Q: What surface does this antibody Fv cover on its target, a DUF2314 domain-containing protein from Campylobacter?

The target is: MIKFELDDVESYKLEFGDKFYLPEREKRQNLRTGDIVKLIFRFEDDEFAQVERMWVVVSETNNGKFTGILDNEPFTKGCLNAGDEIKFNYKNVLEIYKDDEN

The starting antibody is: VH: EVQLVQSGAEVKKPGESLKISCKGSGYIIERSYIGWVRQMPGKGLEWMGIINPYNSKTRYSPSFQGQVTISADKSITTAYLQWSSLKASDTAMYYCARLGLAAVADSLHWGQGTLVTVSS VL: DIVMTQTPLSSPVTLGQPASISCRSSQSLRYNSDYDYLYWLQQRPGQPPRLLIYEASNRASGVPDRFSGSGAGTDFTLKISRVEAEDVGVYYCMQALFARLTFGGGTKVEIK

Structure prediction before any mutation:
Amino acid sequence: MIKFELDDVESYKLEFGDKFYLPEREKRQNLRTGDIVKLIFRFEDDEFAQVERMWVVVSETNNGKFTGILDNEPFTKGCLNAGDEIKFNYKNVLEIYKDDEN
Amino acid sequence: EVQLVQSGAEVKKPGESLKISCKGSGYIIERSYIGWVRQMPGKGLEWMGIINPYNSKTRYSPSFQGQVTISADKSITTAYLQWSSLKASDTAMYYCARLGLAAVADSLHWGQGTLVTVSS
Amino acid sequence: DIVMTQTPLSSPVTLGQPASISCRSSQSLRYNSDYDYLYWLQQRPGQPPRLLIYEASNRASGVPDRFSGSGAGTDFTLKISRVEAEDVGVYYCMQALFARLTFGGGTKVEIK
């Protein structure tokens, strides 16, 4: 049986220090509907996990808590599908999608 | 800094038991797995099995299922590889490796190796 | 188990010249069209393996930029743009999907 959880990406700063960058906390806290964010999904069987980085389109915001729609089809089967609703908060946001602005 | 320090080299005779260790530090135990890898003299790397050190659940390579026992003591952040009855063909270098899964940075770290020599 | 096949087995290279190592997996390692769960390892003589590349193309900490990884799905390449004496050793590709590790057979790089 496969279940999932979302990683707290801020904890990676503790392990990796300056080699790890996140979008500013303020930006991650103030997402708006239509924003596209990358989250770290941890899929676990009974004993072991596999990690997938996937995009989620924000559909609702409520005081720092977010609901979004999964915009990737997971490689890990039997848990989530593209289009599924994902609840998350700013600590889960690894990346905020930006149009090309070179 | 992630570190894995393995127990020292062993010289054993066929039929003897052996338990070698891999002590880790500098990583989040809940997000880490410890694997054991064999390298026979002049040969490549072979995975033997892996353990979730937080809950002690194990998964073995089919080639090593029933041949070795992998265990962990999370109170001292140490994983073990154990034989009940060594064979000459067990002569090899044994590495432990910490897998933090492929996410956002370095996710794989190696111990220094433990040389096990089994001869009459 | 996923089988990992490396070529060549041996790559003697003139100092300062490029080296290229190929790895093929028996099934796709591609996640989400964006990521491949493939690692490259370096093992210098007498030393433990060292992570060079994770997720097919990302250099690990402290790895010089003359090392680059490329490829997707089932076909992957490690390149050394200008081989230095310290690059002598055996290189392995590896995958670890759901904590089931498999390694390629290794490629020995040596200076000729």
């Amino acid at each position: 049986m496969i279940k999932f959880e979302l990683d707290d990406v801020e904890s990676y700063k503790l392990e990796f220090g300056d080699k790890f960058y996140l979008p500013e906390r303020e930006k991650r806290q103030n997402l708006r509907t239509g924003d596209i964010v990358k989250l770290i999904f941890r899929f676990e069987d009974d004993e072991f996990a596999q990690v997938e980085r996937m995009w989620v389109v924000v559909s609702e915001t409520n005081n720092g808590k977010f609901t979004g729609i999964l915009d990737n089809e997971p490689f890990t089967k039997g848990c989530l599908n593209a289009g599924d609703e994902i609840k998350f908060n700013y600590k889960n946001v690894l990346e905020i999608y930006k149009d090309d602005e070179n | 800094e992630v570190q894995l320090v393995q127990s020292g080299a062993e010289v054993k005779k066929p039929g003897e038991s052996l338990k070698i260790s891999c002590k880790g530090s500098g990583y989040i135990i809940e997000r880490s797995y410890i694997g054991w890898v064999r390298q026979m003299p002049g040969k490549g790397l072979e995975w033997m099995g892996i353990i979730n050190p937080y809950n002690s659940k194990t998964r073995y390579s089919p080639s090593f299922q029933g041949q070795v026992t992998i265990s962990a003591d999370k109170s001292i952040t140490t994983a073990y590889l154990q034989w009940s009855s060594l064979k000459a063909s067990d002569t090899a270098m044994y590495y432990c490796a910490r897998l933090g899964l492929a996410a956002v940075a370095d996710s794989l770290h190696w111990g220094q190796g433990t040389l096990v020599t089994v001869s009459s | 188990d996923i089988v990992m096949t490396q070529t060549p087995l041996s790559s003697p290279v003139t100092l300062g010249q490029p080296a290229s190592i190929s790895c093929r997996s028996s099934q796709s390692l591609r996640y989400n069209s964006d990521y491949d769960y493939l690692y490259w390892l370096q093992q210098r003589p007498g030393q433990p393996p060292r992570l060079l590349i994770y997720e097919a193309s990302n250099r690990a900490s402290g790895v010089p930029d003359r090392f680059s990884g490329s490829g997707a799905g089932t076909d992957f390449t490690l390149k050394i743009s200008r081989v230095e004496a310290e690059d002598v050793g055996v290189y392995y590709c590896m995958q670890a999907l759901f904590a089931r590790l498999t390694f390629g057979g290794g490629t020995k790089v040596e200076i000729k």

A: It covers a helical patch around Tyr12, Glu15 and Phe16, an acidic loop ending in Phe48, the strand from Ala49 to Met54, and a loop around Phe75. All structures and binding effects here are computed, not measured. Numbering is sequential along each chain, and residues not marked heavy-chain or light-chain belong to the target.

Q: Round one changes heavy-chain Arg59 to Ile and light-chain Phe98 to Asn. The arginine pairs with Asp45, and the phenylalanine lies against Gln50. Would that help or hurt?

A: Hurt, by prediction. Isoleucine touches Glu47 and Phe48 but cannot form a salt bridge, and asparagine finds no lasting contact. Either loss could be responsible.

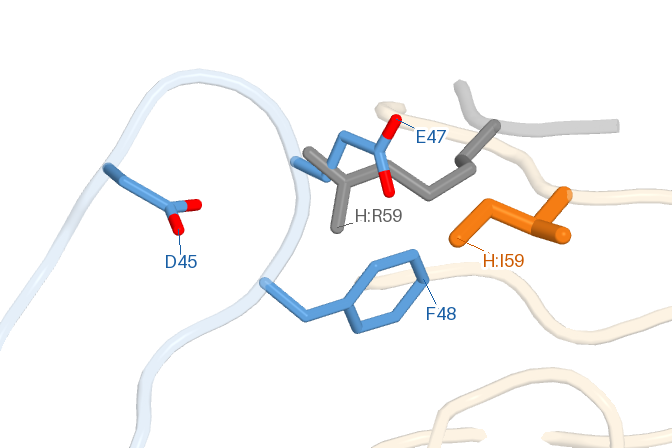
Heavy-chain Arg59 to Ile, old side chain gray and new orange, with the target's Asp45, Glu47 and Phe48 in blue. Only one of the repeated predictions is pictured each time, with dashes for its possible hydrogen bonds; the text counts only contacts that most of the models share.

Q: Assume instead heavy-chain Arg59 to Tyr, light-chain Phe98 to His, and light-chain Ser61 to Asp, where serine hydrogen-bonds to Lys19. Is binding predicted to drop?

A: Yes, it is. Aspartate gains a salt bridge to Lys19, but tyrosine trades the one to Asp45 for a backbone hydrogen bond, and histidine only grazes Ala49. Reduced packing around Phe48 may add to the cost.

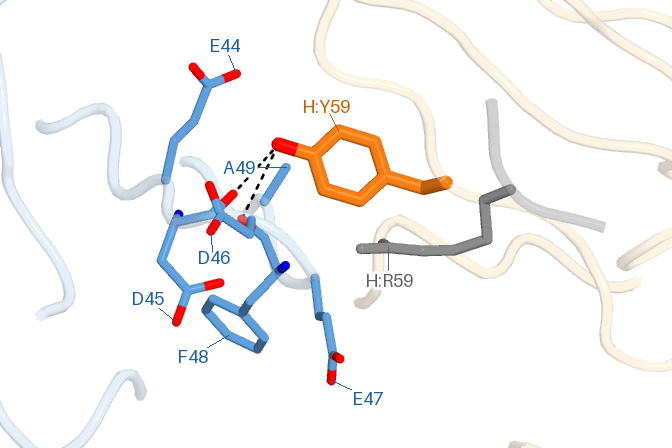
Heavy-chain Arg59 to Tyr, beside Glu44 through Ala49.

Q: Heavy-chain Tyr33 rests on Phe48, and light-chain Leu97 brushes Gln50 and Phe75. With Trp and Gln there, respectively, would binding be weaker or stronger?

A: Probably neither; the predictions are roughly equal. Tryptophan meets Ala49 and glutamine meets Phe75, while Phe48 changes partners. Gains and losses seem to cancel.

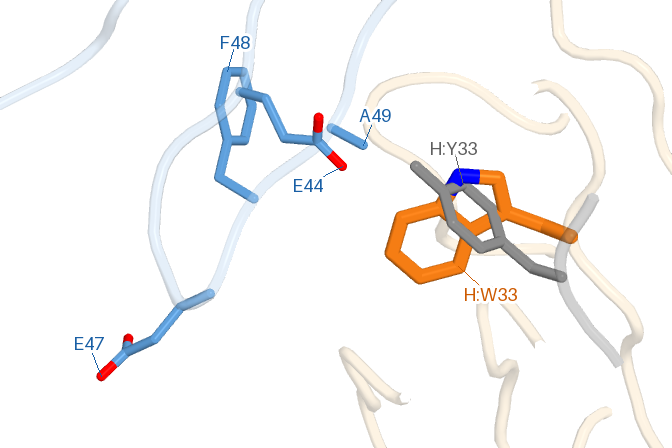
Heavy-chain Tyr33 to Trp, near Phe48 and Ala49.

Q: Next come heavy-chain Ile28 to His, heavy-chain Ile51 to Val and light-chain Asn32 to Arg. The isoleucines hardly reach the target, while the asparagine bonds to Arg53's backbone. Help or hurt?

A: They are predicted to hurt. The antibody cannot be placed reliably on the target, so there are no contacts to explain why.

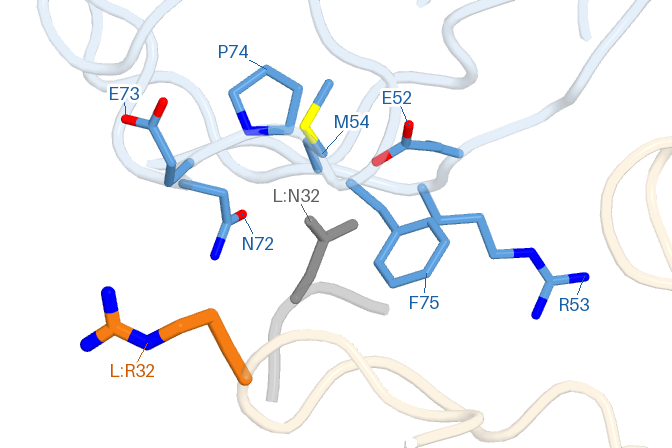
Light-chain Asn32 to Arg, with Arg53, Met54 and Phe75.

Q: Suppose heavy-chain Tyr33 goes to Val, light-chain Phe98 to Met, and light-chain Tyr35, which contacts Lys38 and Arg53, to Glu. Does predicted binding drop?

A: Yes. Valine still touches Phe48 and glutamate pairs with Arg53, but methionine has no stable partner, and hydrogen bonds to Lys38, Gln50 and Val51 disappear. The new salt bridge apparently cannot compensate.

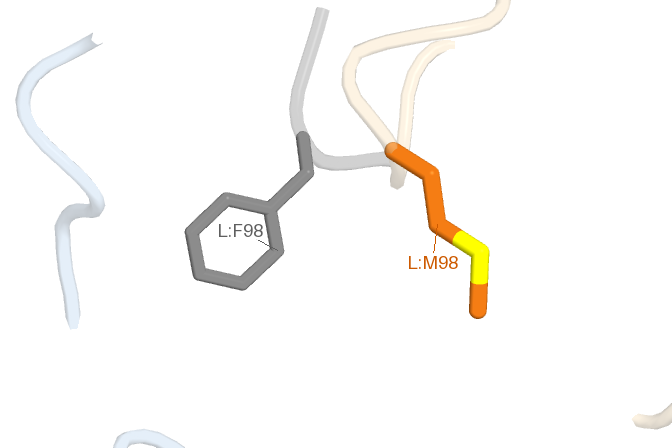
Light-chain Phe98 to Met, with the old binder overlaid on the new pose.

Q: Heavy-chain Arg31 contacts Ser11 and Arg42; light-chain Tyr31 lies on Glu52 and Phe75. With Leu and Asp there, respectively, plus light-chain Phe98 to Arg, is binding weaker or stronger?

A: Weaker, the prediction says. Leucine reaches Asp7 and Tyr12, and the new arginine meets Phe48 and Phe75, but aspartate only skims Phe75. Lost packing there, and between the heavy chain and Phe48, is a plausible cause.

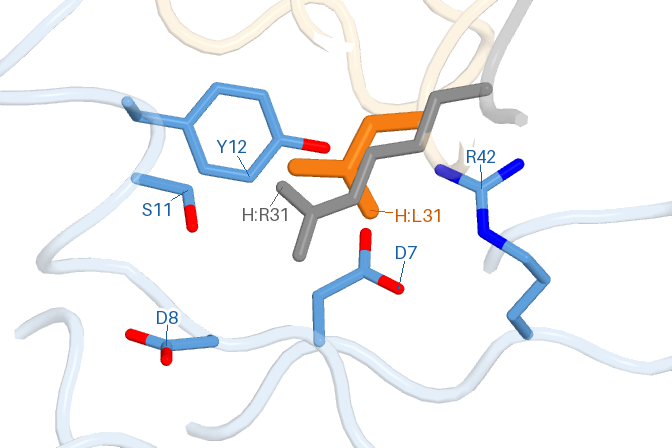
Heavy-chain Arg31 to Leu, near Asp7, Tyr12 and Arg42.

Q: Would heavy-chain Asn52 to Arg and heavy-chain Gly100 to Leu help or hurt? The asparagine touches Phe48; the glycine touches nothing consistently.

A: Help, by prediction, and this replaces the starting antibody as the current lead. Arginine forms salt bridges with Glu5 and Glu44, despite nearby Arg42, and leucine settles against Tyr12 and Phe16. Both charge pairing and burial of aromatic surface could contribute.

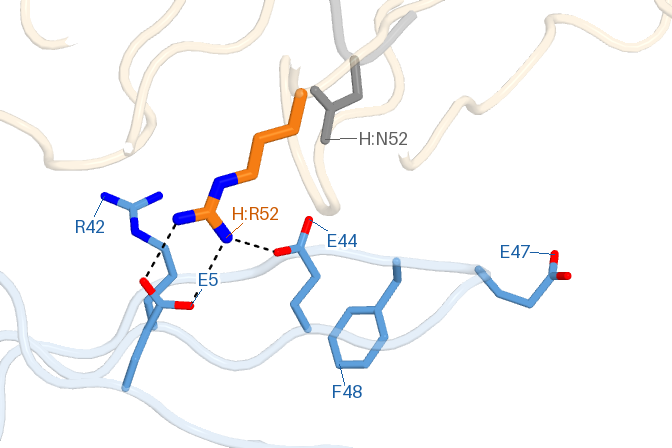
Heavy-chain Asn52 to Arg, among Glu5, Arg42 and Glu44.

Q: In that lead, light-chain Tyr31 contacts Gln50, Glu52, Phe75 and Thr76, while light-chain Asn32 and heavy-chain Ala105 make only glancing contact. Assume the first two become Asp and the alanine Ile. Is a drop predicted?

A: No, binding is predicted to stay level, and the lead stands. Isoleucine covers Phe16 and Phe20, and light-chain Asp32 bonds to Asn72, but repulsion between light-chain Asp31 and the target's Glu52 may offset that.

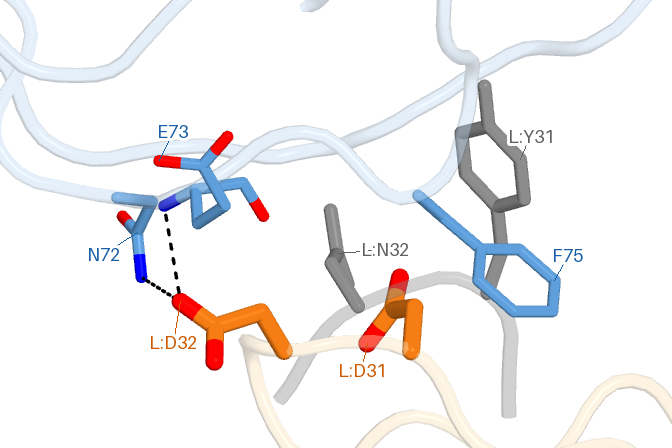
Light-chain Tyr31 and Asn32, each to Asp, near the target's Asn72, Glu73 and Phe75, with the old binder overlaid on the new pose.

Q: Heavy-chain Tyr33 now bonds to Glu44, and heavy-chain Arg98 pairs with Glu15. Would changing them to Asp and Lys, respectively, weaken or strengthen binding?

A: Weaker binding is expected. Lysine keeps the salt bridge, whereas aspartate touches Phe48 and loses the Glu44 bond. An acid beside this acidic loop is the likelier culprit, though neither mutation is tested alone.

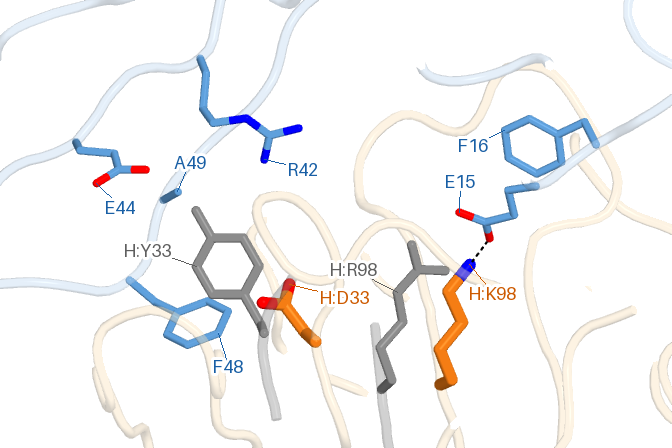
Heavy-chain Tyr33 to Asp and heavy-chain Arg98 to Lys, with Glu15, Glu44 and Phe48.

Q: Take heavy-chain Arg31 to Tyr, heavy-chain Ala105 to Phe and light-chain Phe98 to Trp. The arginine pairs with Asp7 but sits near Arg42, the alanine grazes Phe16, and the phenylalanine touches Phe48 and Gln50. Help or hurt?

A: They are predicted to help, and all three enter the current lead. Tyrosine lies against Asp7, Tyr12 and Arg42 without charge repulsion. The new phenylalanine covers Phe16, Lys19 and Phe20, and tryptophan keeps its predecessor's packing while adding a backbone hydrogen bond with Ala49. Any of these might explain the gain.

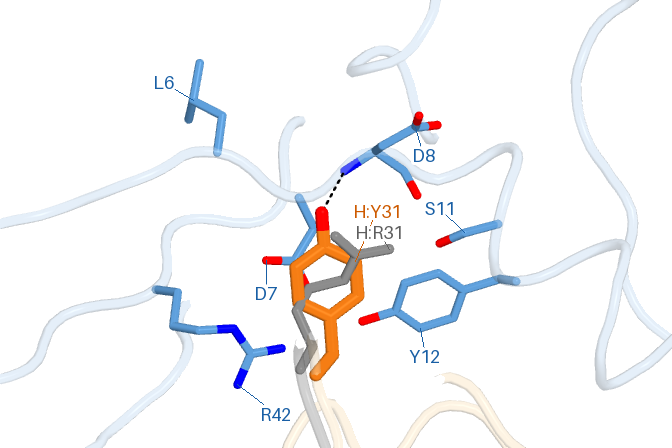
Heavy-chain Arg31 to Tyr, beside Asp7, Tyr12 and Arg42.

Q: Would heavy-chain Val104 to Ile with light-chain Tyr31 to Asn bind weaker or stronger than that lead? The valine just brushes Arg53; the tyrosine rests on Gln50, Glu52 and Phe75.

A: Stronger, by prediction, so both are carried forward. Isoleucine nestles among Tyr12, Phe16 and Phe20. Asparagine keeps the tyrosine's neighbours and adds hydrogen bonds to Gln50 and Val51's backbone. Each seems suited to its surface, one greasy and the other more polar.

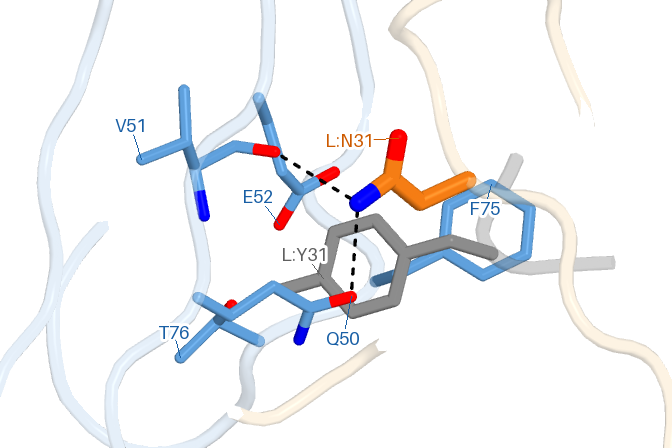
Light-chain Tyr31 to Asn, with Gln50, Val51, Glu52 and Phe75.

Q: Assume heavy-chain Ile28, against Tyr12 and Glu15, goes to Thr, and heavy-chain Phe105, against Phe16 and Lys19, returns to Ala. Is binding predicted to fall?

A: No, it is predicted to hold, and the lead is unchanged. Threonine hydrogen-bonds to Glu15, alanine still touches Phe16, and heavy-chain Asp106 pairs with Lys19. Polar contacts may make up for the lost bulk.

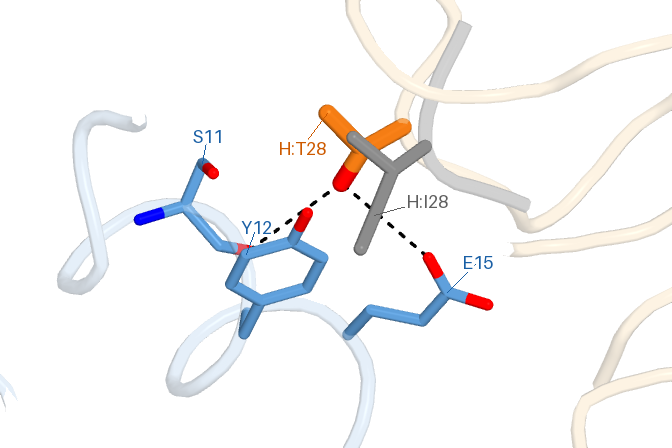
Heavy-chain Ile28 to Thr, near Ser11, Tyr12 and Glu15.

Q: Would heavy-chain Tyr31 to Lys, light-chain Asn32 to Asp and light-chain Ser33 to Asn help or hurt? The tyrosine adjoins Arg42, the asparagine bonds to Glu52, and the serine to the backbone of Val51 and Arg53.

A: The prediction is that they hurt. Lysine preserves the tyrosine's contacts, but aspartate bonds to Asn72 and Glu73, and the new asparagine to Trp55. The light chain's lost hydrogen bonds along Gln50 to Arg53 probably matter.

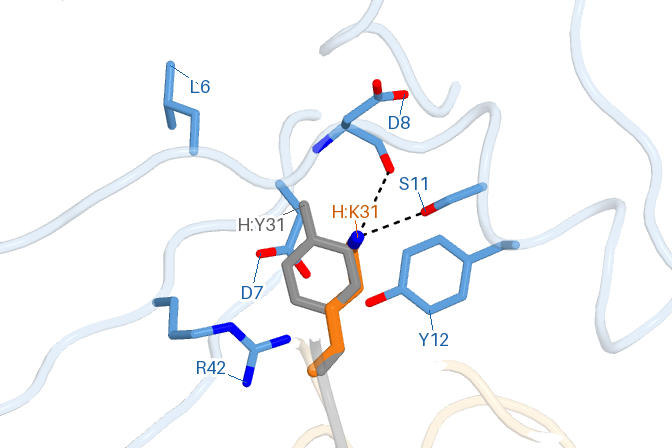
Heavy-chain Tyr31 to Lys, with Asp7, Ser11 and Arg42.

Q: Suppose that same tyrosine becomes Leu, and heavy-chain Ala102, which touches Tyr12 and bonds through its backbone to Arg53, becomes Ile. Does predicted binding drop?

A: Yes. Leucine retains the packing and isoleucine reaches Ile40 and Val51, but their positions lose hydrogen bonds to Asp8 and Arg53, respectively. Extra nonpolar contact seems a poor exchange here.

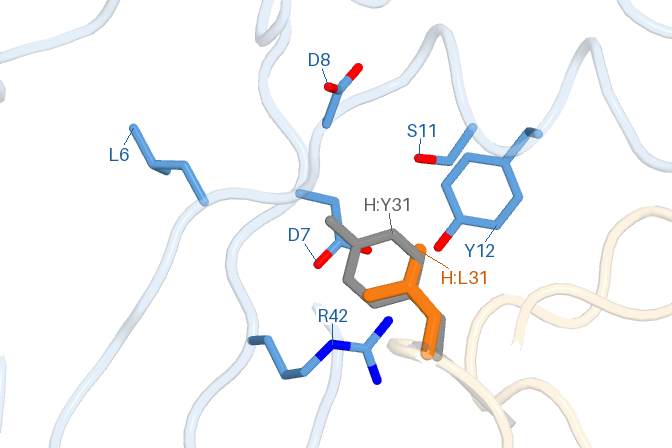
Heavy-chain Tyr31 to Leu, near Asp8, Tyr12 and Arg42.

Q: Heavy-chain Leu101 sits on Ala49 and Val51; light-chain Asn32 bonds to Glu52 and Glu73's backbone. With both changed to Phe, is binding weaker or stronger?

A: Weaker, as modelled. The heavy-chain ring keeps only Val51, while the light-chain ring lies along Glu73 to Phe75 without those hydrogen bonds. The smaller originals probably fit better.

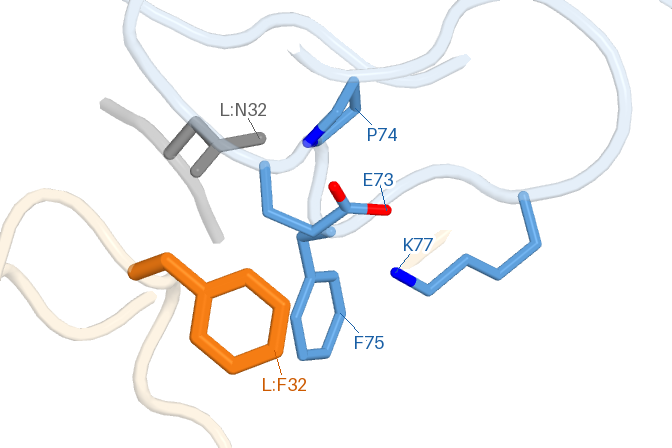
Light-chain Asn32 to Phe, by Glu73, Pro74 and Phe75, with the old binder overlaid on the new pose.

Q: Which design comes out best overall?

A: The lead from round eleven, predicted to bind far better than the start. It carries heavy-chain Tyr31, Arg52, Leu100, Ile104 and Phe105, with light-chain Asn31 and Trp98.

Its sequence is: VH: EVQLVQSGAEVKKPGESLKISCKGSGYIIEYSYIGWVRQMPGKGLEWMGIIRPYNSKTRYSPSFQGQVTISADKSITTAYLQWSSLKASDTAMYYCARLLLAAIFDSLHWGQGTLVTVSS VL: DIVMTQTPLSSPVTLGQPASISCRSSQSLRNNSDYDYLYWLQQRPGQPPRLLIYEASNRASGVPDRFSGSGAGTDFTLKISRVEAEDVGVYYCMQALWARLTFGGGTKVEIK

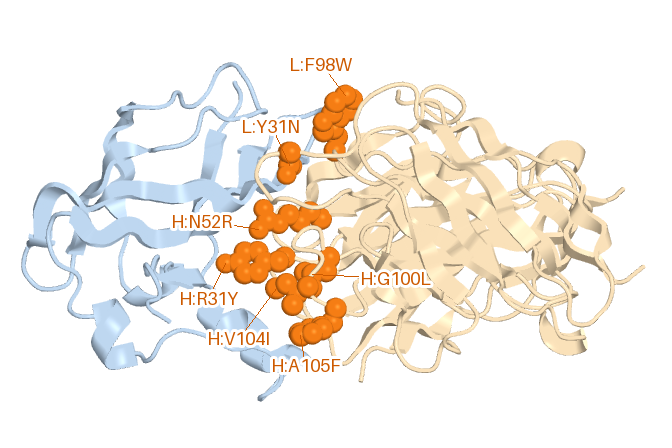
The final complex, target pale blue and binder pale orange, with side chains that differ from the start as orange spheres.

Q: So what does this target want from a binder?

A: The mutations come in groups, so individual preferences are inferences. The predictions favor aliphatic side chains at heavy-chain 100 and 104 against the aromatic patch around Tyr12 and Phe16; a ring at heavy-chain 105 looks optional. They favor arginines at heavy-chain 52, 59 and 98 facing the target's acids, and tyrosines at heavy-chain 31 and 33 that both pack and hydrogen-bond. Light-chain 98 appears to need a large aromatic against Phe48 and Gln50, while small, neutral polar residues at light-chain 31 to 33 suit the strand.

The predictions argue against an acid at heavy-chain 33, bulk at light-chain 32, and trading hydrogen bonds along the target's strand for extra packing.